# Designing a minibinder for a Mycobacterium leprae uracil-DNA glycosylase

The starting design was a 90-residue minibinder against the type-5 uracil-DNA glycosylase of Mycobacterium leprae.

Target sequence: MLSGGAGSIPELNAQISVCRACPRLVDWREEVAVVKRRAFADQPYWGRPVPGWGSEQPRLLIVGLAPAAHGANRTGRMFTGDRSGDQLYAALHRAGLVNLPISMDAADGLQANQIRITAPVRCAPPGNAPTQAEWVTCSPWLEAEWRLVSEYVRAIVALGGFAWQIVLRLPGVSAMRKPRFSHGVVAQLYAGVRLLGCYHPSQQNMFTGRLTPAMLDDIFRDAKKLAGI

Starting design: GKLTEAQLVDIIDQMEEMELSDFKNKDDLREFIAAAYKKLMGKDIDPDNIELDEEYHRNKFKKTISGLSADNRATFLSLYDKIFNYAMKQ

Structure prediction before any mutation:
Amino acid sequence: MLSGGAGSIPELNAQISVCRACPRLVDWREEVAVVKRRAFADQPYWGRPVPGWGSEQPRLLIVGLAPAAHGANRTGRMFTGDRSGDQLYAALHRAGLVNLPISMDAADGLQANQIRITAPVRCAPPGNAPTQAEWVTCSPWLEAEWRLVSEYVRAIVALGGFAWQIVLRLPGVSAMRKPRFSHGVVAQLYAGVRLLGCYHPSQQNMFTGRLTPAMLDDIFRDAKKLAGI
Amino acid sequence: GKLTEAQLVDIIDQMEEMELSDFKNKDDLREFIAAAYKKLMGKDIDPDNIELDEEYHRNKFKKTISGLSADNRATFLSLYDKIFNYAMKQ
């Protein structure tokens, strides 16, 4: 068990941030943090596992995949520091779920009272592609986070098919029917919690128009209704 | 509208943030090429009708950006070549 039985989100975040359980991911995240991208050559990189961000009592949970090498691996905050994340936070701001339209860094004053953003994999993987073994090894962190916040959660947005499948396998989560992932699909989970599917805001999806800002707006409008916000 | 330097820079920035491994098959490449036609030229092309001819599309894009800065033209074409060649191997 990677989790040391954290009793609070701050304690969990501290435990996550020093994990070294996946050698391939440790090597990659730390190499990227030393080599850096030219555009960020003058900036420090977090280079460590990335904890979830947002409310400790969220009505709405948003589940991605993993930190991006020059995004959250650089900034230390989920979905922060790249164009994919910029689209997500802009949509959250338009929906009234965060107080600022851009997430920059820990000192920016960004706040969210109703939402939490997390991911099943906490280390940036090569090619955005963790192995199944790495996901399984990392899963106790998301399970511990879920245990700490699940009593408050009324709706979950899964960003992509992998996130969809991960949520359906969380401890204590059950669905009477498990529809296949598609954009906008809704599954009814335990005790009235609803799971809403959304294409991941990857640069490929946004560039091709498979996911648009307007489609993100529709998702978060629906997510708010499902979450009672 | 005519493509501006700022628009080309924005397209380049988007392409630089793509992960090559997200191109899992040739249909992903067709979607990318269709999107490039839309963003550079305002053309709506059905991805299913795109022939995967690297130089044909490259030359169309090259002509479209020919009036813009040499550095940005070279960067766009290099990124296009990288994406096309990776995706064709999948």

The binder met the target with its first two helices and the loop between them. Its Ile11, Gln14, Met15, Met18, Phe32, Ala35 and Lys39 surrounded target Phe207. Binder Asp10 and Glu17 engaged target Arg83, while the loop lay against target Gly127, Asn128, Gln203 and Gln204.

All structures and binding outcomes here were computed predictions, not measurements. Each design was compared with the baseline, the best design up to that point. Residues belong to the binder unless labelled as the target's.

## 1. D10Y/L68F

Asp10, in helix 1, formed a salt bridge with target Arg83, while loop residue Leu68 made no lasting contact. The predicted outcome was a gain, and this design became the baseline. Tyr10 lay against target Arg83 and hydrogen-bonded to target Gln87, and Glu17 gained a hydrogen bond to the backbone of target Ser84. These bonds may have helped, but Phe68, though still off the interface, could also have contributed.

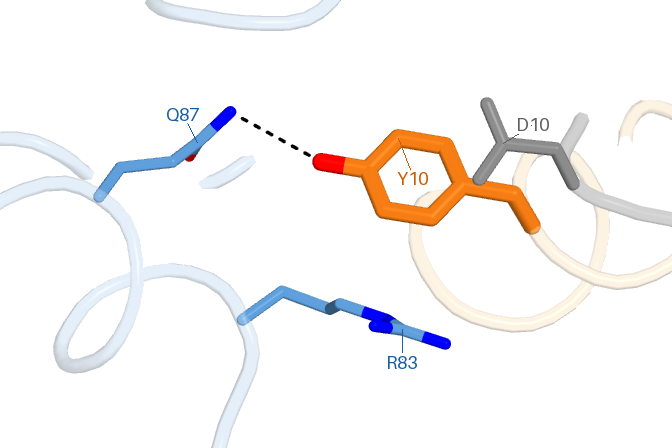
D10Y beside target Arg83 and Gln87, with the old side chain gray, the new one orange and target residues blue. Only one of the repeated predictions is pictured each time, with dashes for its possible hydrogen bonds; the discussion ignores those that don't recur across predictions.

## 2. D13E/E17D/M18I

In helix 1, Asp13 paired with target Arg83, and Glu17 hydrogen-bonded to the backbone of target Arg83 and Ser84. Loop residue Met18 touched target Gln203, Gln204 and Phe207. The design was predicted to bind far more loosely. Glu13 kept its salt bridge and Ile18 its neighbours, while Asp17 paired with target Arg37 and Arg83 but lost its hydrogen bonds. Gln14 and Asp22 also lost hydrogen bonds, suggesting a wider disturbance.

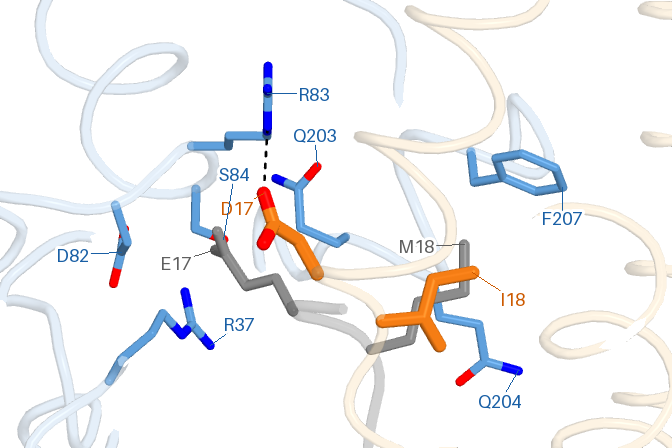
E17D and M18I near target Arg37, Arg83, Ser84, Gln203 and Phe207.

## 3. A36L

Ala36, in helix 2, only grazed target Phe207. Against the baseline, A36L ranked lower for predicted binding. Leu36 reached the ring, but Gln14 lost its hydrogen bond to target Gln203. The extra bulk may have displaced neighbouring contacts.

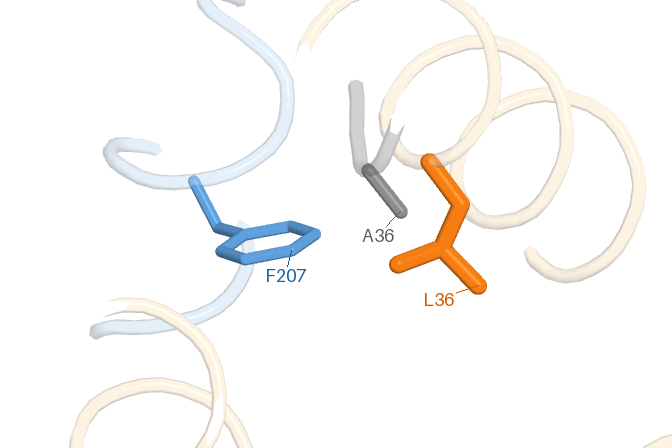
A36L beside target Phe207.

## 4. M18I/E31M

Met18 touched target Gln203, Gln204 and Phe207. Glu31, in helix 2, touched target Thr208 and paired with target Arg210. For modelled binding, the combination was harmful. Both new side chains kept those neighbours, but the salt bridge disappeared, as did the hydrogen bond from Gln14 to target Gln203 and the packing of Tyr10 against target Arg83. Any of these losses might have mattered.

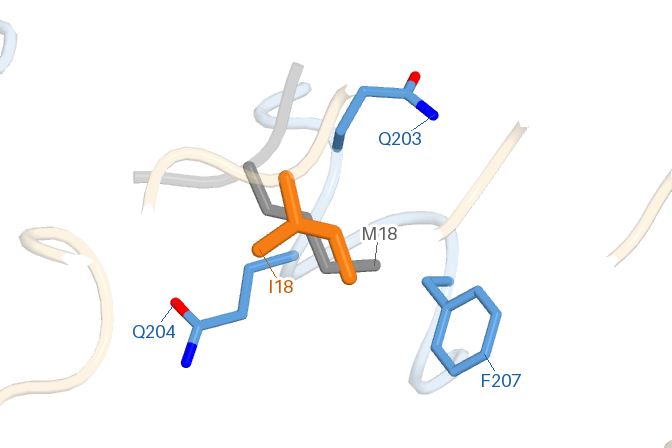
M18I among target Gln203, Gln204 and Phe207.

## 5. Y10D/M15I/E31M

Tyr10 contacted target Arg83 and Gln87, Met15 in helix 1 touched target Phe207, and Glu31 paired with target Arg210. The computed outcome was a gain, and all three substitutions were carried forward. Asp10 restored its original salt bridge, Ile15 met target Phe207, and Met31 lay along target Thr208 and Arg210. Glu17 also traded a like-charge contact with target Asp82 for a salt bridge with target Arg83. Better charge matching may have helped, though this design isolated no substitution.

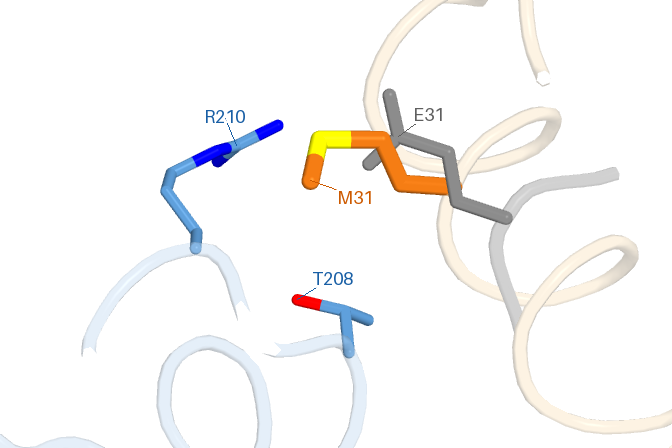
E31M beside target Thr208 and Arg210.

## 6. D13E

Asp13 now only brushed target Arg83. The design was predicted to bind much like the baseline and was not kept. The longer Glu13 formed a salt bridge with that arginine, perhaps adding little because Asp10 and Glu17 already paired with it.

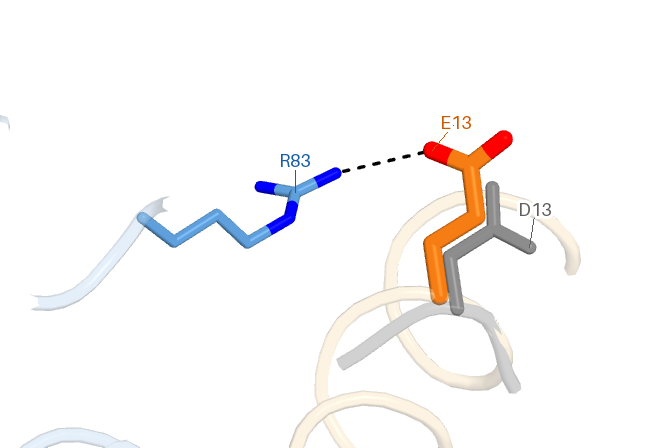
D13E beside target Arg83.

## 7. E17D

Glu17 held target Arg83 by both charge and backbone, and touched target Gln203. E17D ranked about equally for predicted binding, so Glu17 stayed. The shorter Asp17 lost the backbone hydrogen bond but paired with target Arg37 as well as Arg83, plausibly an even trade.

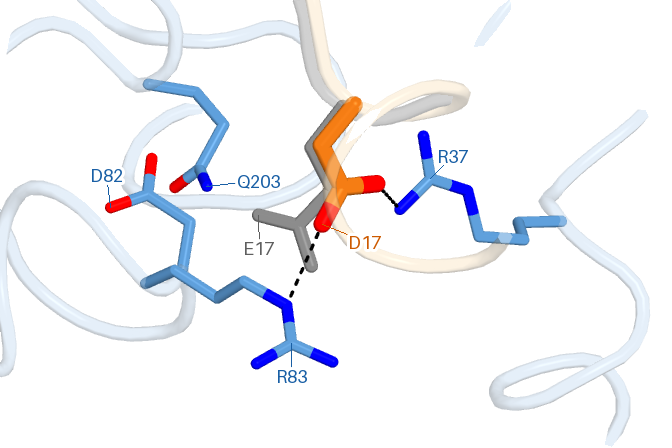
E17D among target Arg37, Asp82, Arg83 and Gln203.

## 8. S78R

Ser78, in helix 4, had no persistent contact with the target. For modelled binding, S78R was inconsequential, and it was not retained. Arg78 found no partner on the target either, which probably explains the result.

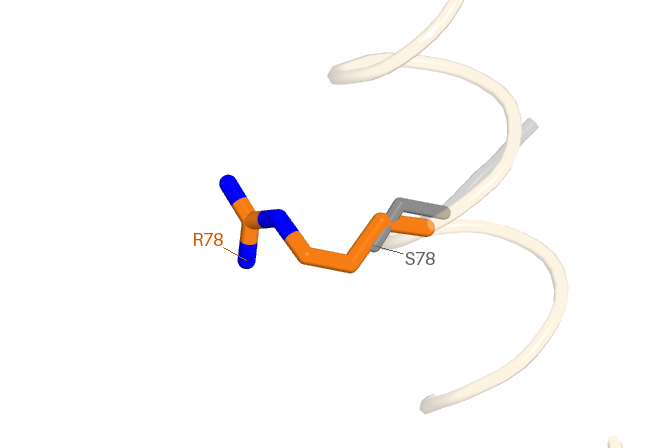
S78R, with no target residue near enough to draw.

## 9. D10I

Asp10 formed a salt bridge with target Arg83. The predicted outcome was a loss. Ile10 made no stable contact, and Gln14 lost its hydrogen bond to target Gln203. Aspartate and tyrosine had each engaged the arginine, which a short, branched hydrocarbon apparently could not do.

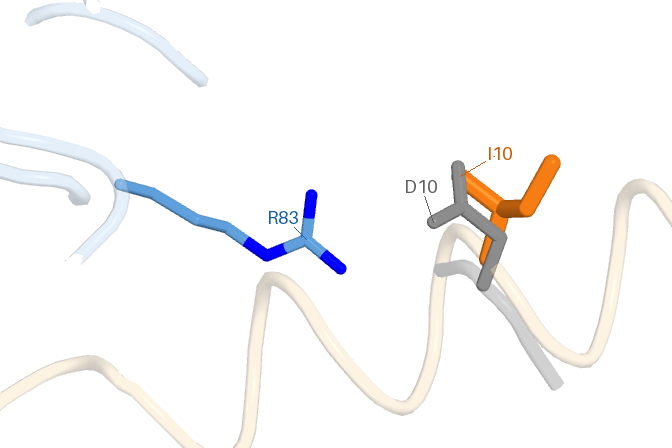
D10I beside target Arg83.

## 10. E17S/F32S

Glu17 engaged target Arg83 and Gln203, while Phe32 in helix 2 lay against target Phe207. The design was predicted to bind far more loosely. It could not be placed reliably, so its contacts were unknown. Two small serines removed a charge and an aromatic surface, possibly weakening both patches at once.

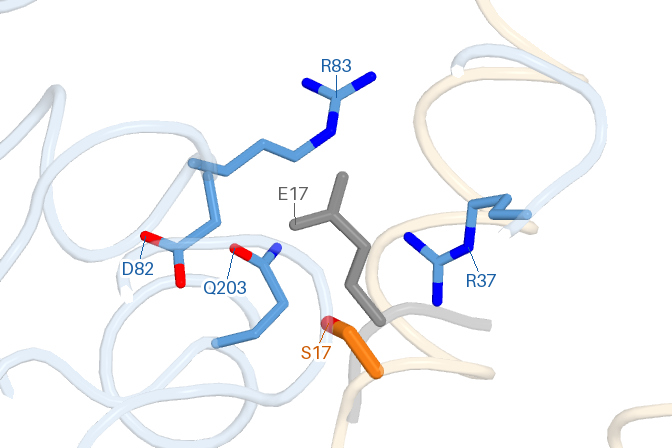
E17S, laid onto the earlier design's pose, near target Arg37, Asp82, Arg83 and Gln203.

## 11. M18I

Met18 still touched target Gln203, Gln204 and Phe207. M18I alone ranked higher for predicted binding and became the baseline. Ile18 kept the same neighbours, the hydrogen bond from Gln14 to target Gln203 shifted to the binder's backbone, and Phe23 left target Gln204. The contacts did not clearly explain the gain. Since designs 2 and 4 also contained Ile18, its value probably depended on the surrounding residues.

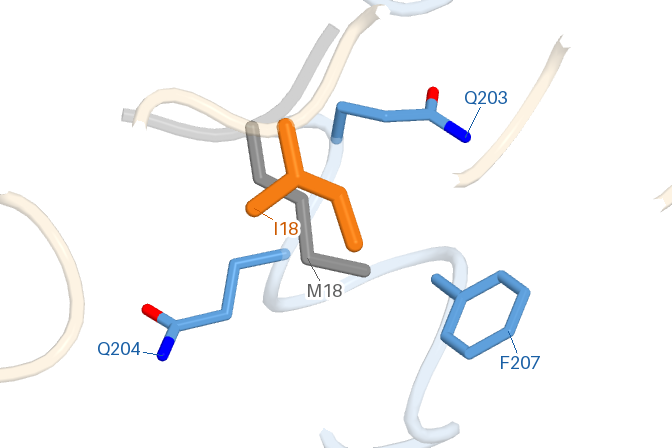
M18I beside target Gln203, Gln204 and Phe207.

## 12. M31I

Met31 lay along target Thr208 and Arg210. For modelled binding, M31I was very harmful. Ile31 touched only the threonine, and Glu19 lost contact with target Asn128. Both glutamate and methionine had reached the arginine, so a long side chain seemed important here.

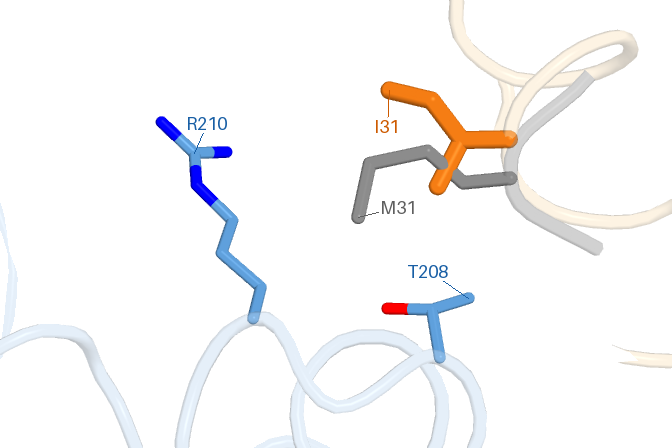
M31I beside target Thr208 and Arg210.

## 13. I15M

Ile15 rested against target Phe207. The computed outcome of restoring methionine was a loss. Met15 still touched the ring, but Glu19 left target Asn128. This reversal isolated one substitution from design 5 and suggested that the less flexible isoleucine fitted the ring better.

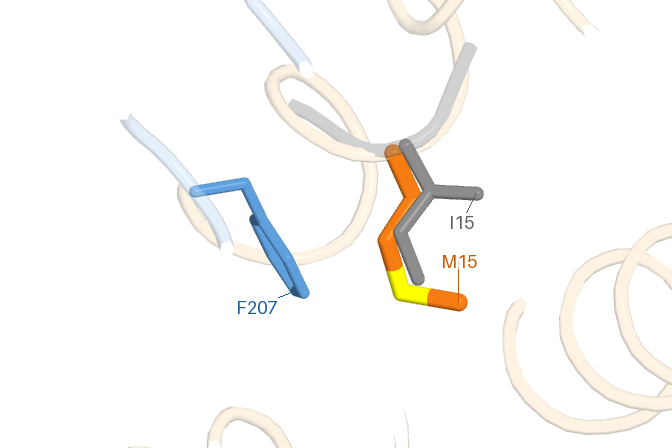
I15M beside target Phe207.

## 14. E17H/M31I

Glu17 engaged target Arg83 and Gln203, and Met31 touched target Thr208 and Arg210. The design was predicted to bind far more loosely. Each position lost its arginine contact, although Asp13 gained a salt bridge with target Arg83. M31I alone had already produced a large loss, so the cost of His17 remained uncertain.

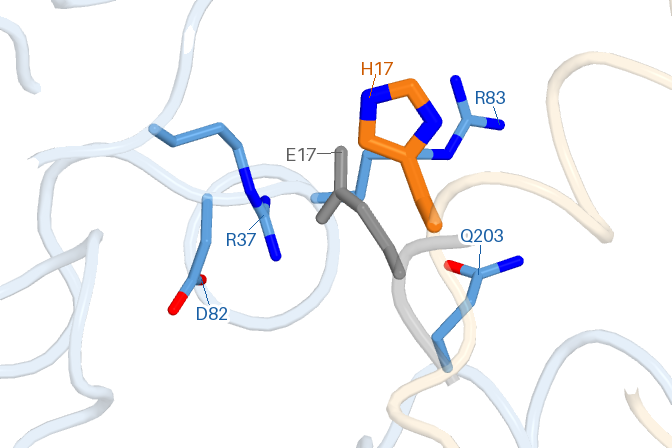
E17H among target Arg37, Asp82, Arg83 and Gln203.

## 15. Q14T

Gln14, in helix 1, touched target Arg83 and Phe207, and its backbone hydrogen-bonded to target Gln203. Q14T ranked far lower for predicted binding. Thr14 kept only the phenylalanine contact, probably being too short to span the two patches.

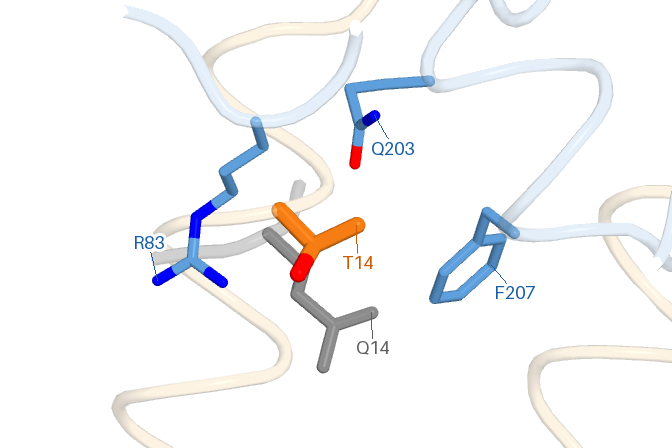
Q14T among target Arg83, Gln203 and Phe207.

## 16. D10H/E17D/A35S

Asp10 and Glu17 paired with target Arg83, while Ala35 in helix 2 touched target Phe207. For modelled binding, the combination was very harmful. Asp17 kept its salt bridge and Ser35 added a hydrogen bond to the backbone of target Phe207, but His10 disengaged and Glu19 left target Gly127 and Asn128. Losing Asp10 plausibly contributed, as in design 9, though the effects could not be separated.

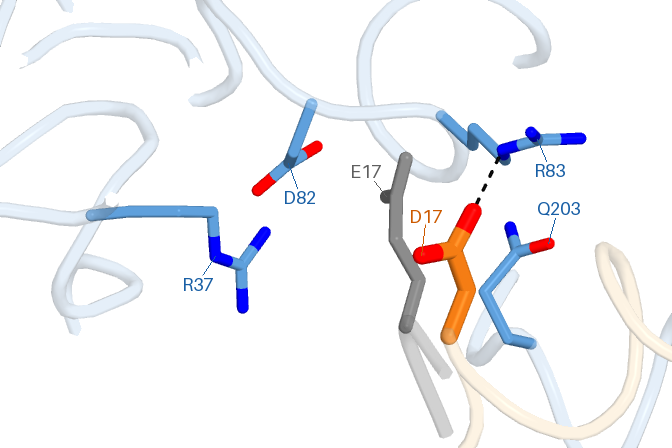
E17D near target Arg37, Asp82, Arg83 and Gln203.

## 17. Q14Y/E17Y/E19Y

Gln14 and Glu17 both engaged target Arg83 and Gln203, and loop residue Glu19 touched target Gly127 and Asn128. The predicted outcome was a large loss, and no dependable arrangement of the complex emerged. The three bulky rings may have crowded the interface while removing useful negative charge.

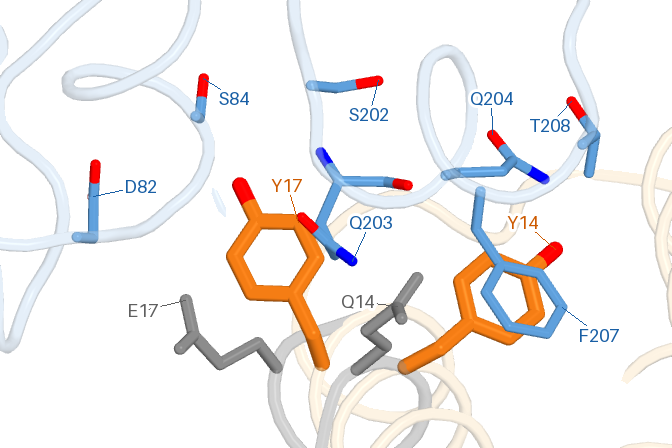
E17Y and Q14Y, laid onto the earlier design's pose, near target Asp82, Ser84, Gln203 and Phe207.

## 18. Q14I/F32I

Gln14 linked target Arg83, Gln203 and Phe207, and Phe32 touched that same phenylalanine. The design was predicted to bind far more loosely, and its position on the target was uncertain. Isoleucine probably supplied neither the reach of glutamine nor the broad face of phenylalanine.

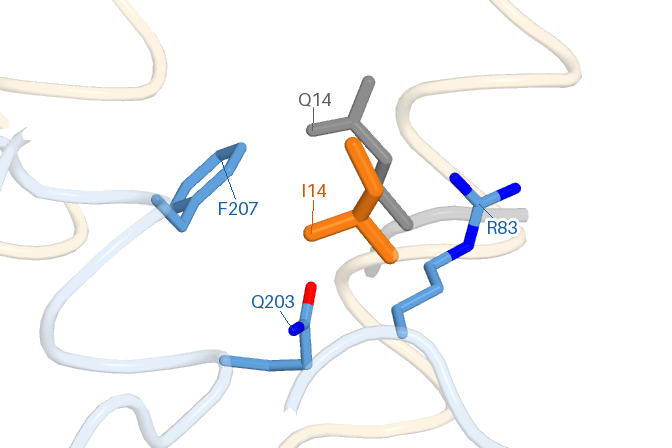
Q14I among target Arg83, Gln203 and Phe207.

## What the target wants from a binder

The best overall was design 11, carrying M15I/M18I/E31M/L68F relative to the start. It was predicted to bind far better than the starting design, with a confidently modelled interface.

Final design: GKLTEAQLVDIIDQIEEIELSDFKNKDDLRMFIAAAYKKLMGKDIDPDNIELDEEYHRNKFKKTISGFSADNRATFLSLYDKIFNYAMKQ

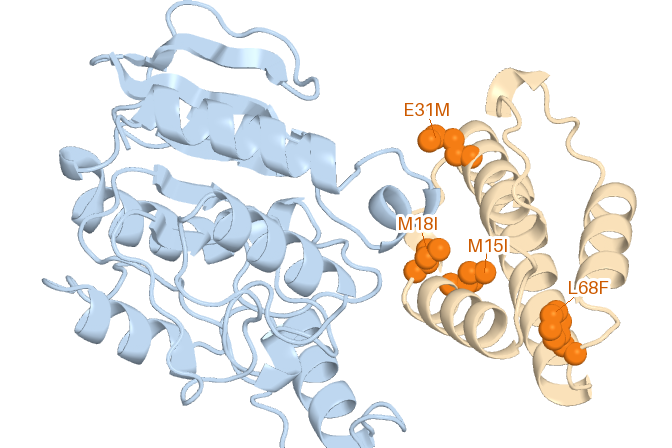
The final complex, with the target pale blue, the binder pale orange and the side chains that differ from the start as orange spheres.

The predictions favored a close, largely nonpolar enclosure of target Phe207, formed by Ile11, Ile15, Ile18, Phe32, Ala35 and Lys39. In the final setting, isoleucine outperformed methionine at positions 15 and 18. At target Arg83 they favored Asp10 and an acid at position 17, with the long Gln14 joining the two patches. Position 31 was best served by a side chain such as methionine that reached target Arg210, which also paired with Asp28. Loop residues Glu19, Ser21 and Asp22 completed the interface, while the contribution of Phe68 was never isolated.

The predictions argued against short, branched residues at positions 10, 14 and 31, against added bulk at 36, and against combinations that removed Phe32 or the acid at 17. An extra salt bridge or packing contact did not guarantee a predicted gain, and a substitution such as M18I could fare poorly in one combination yet help in another.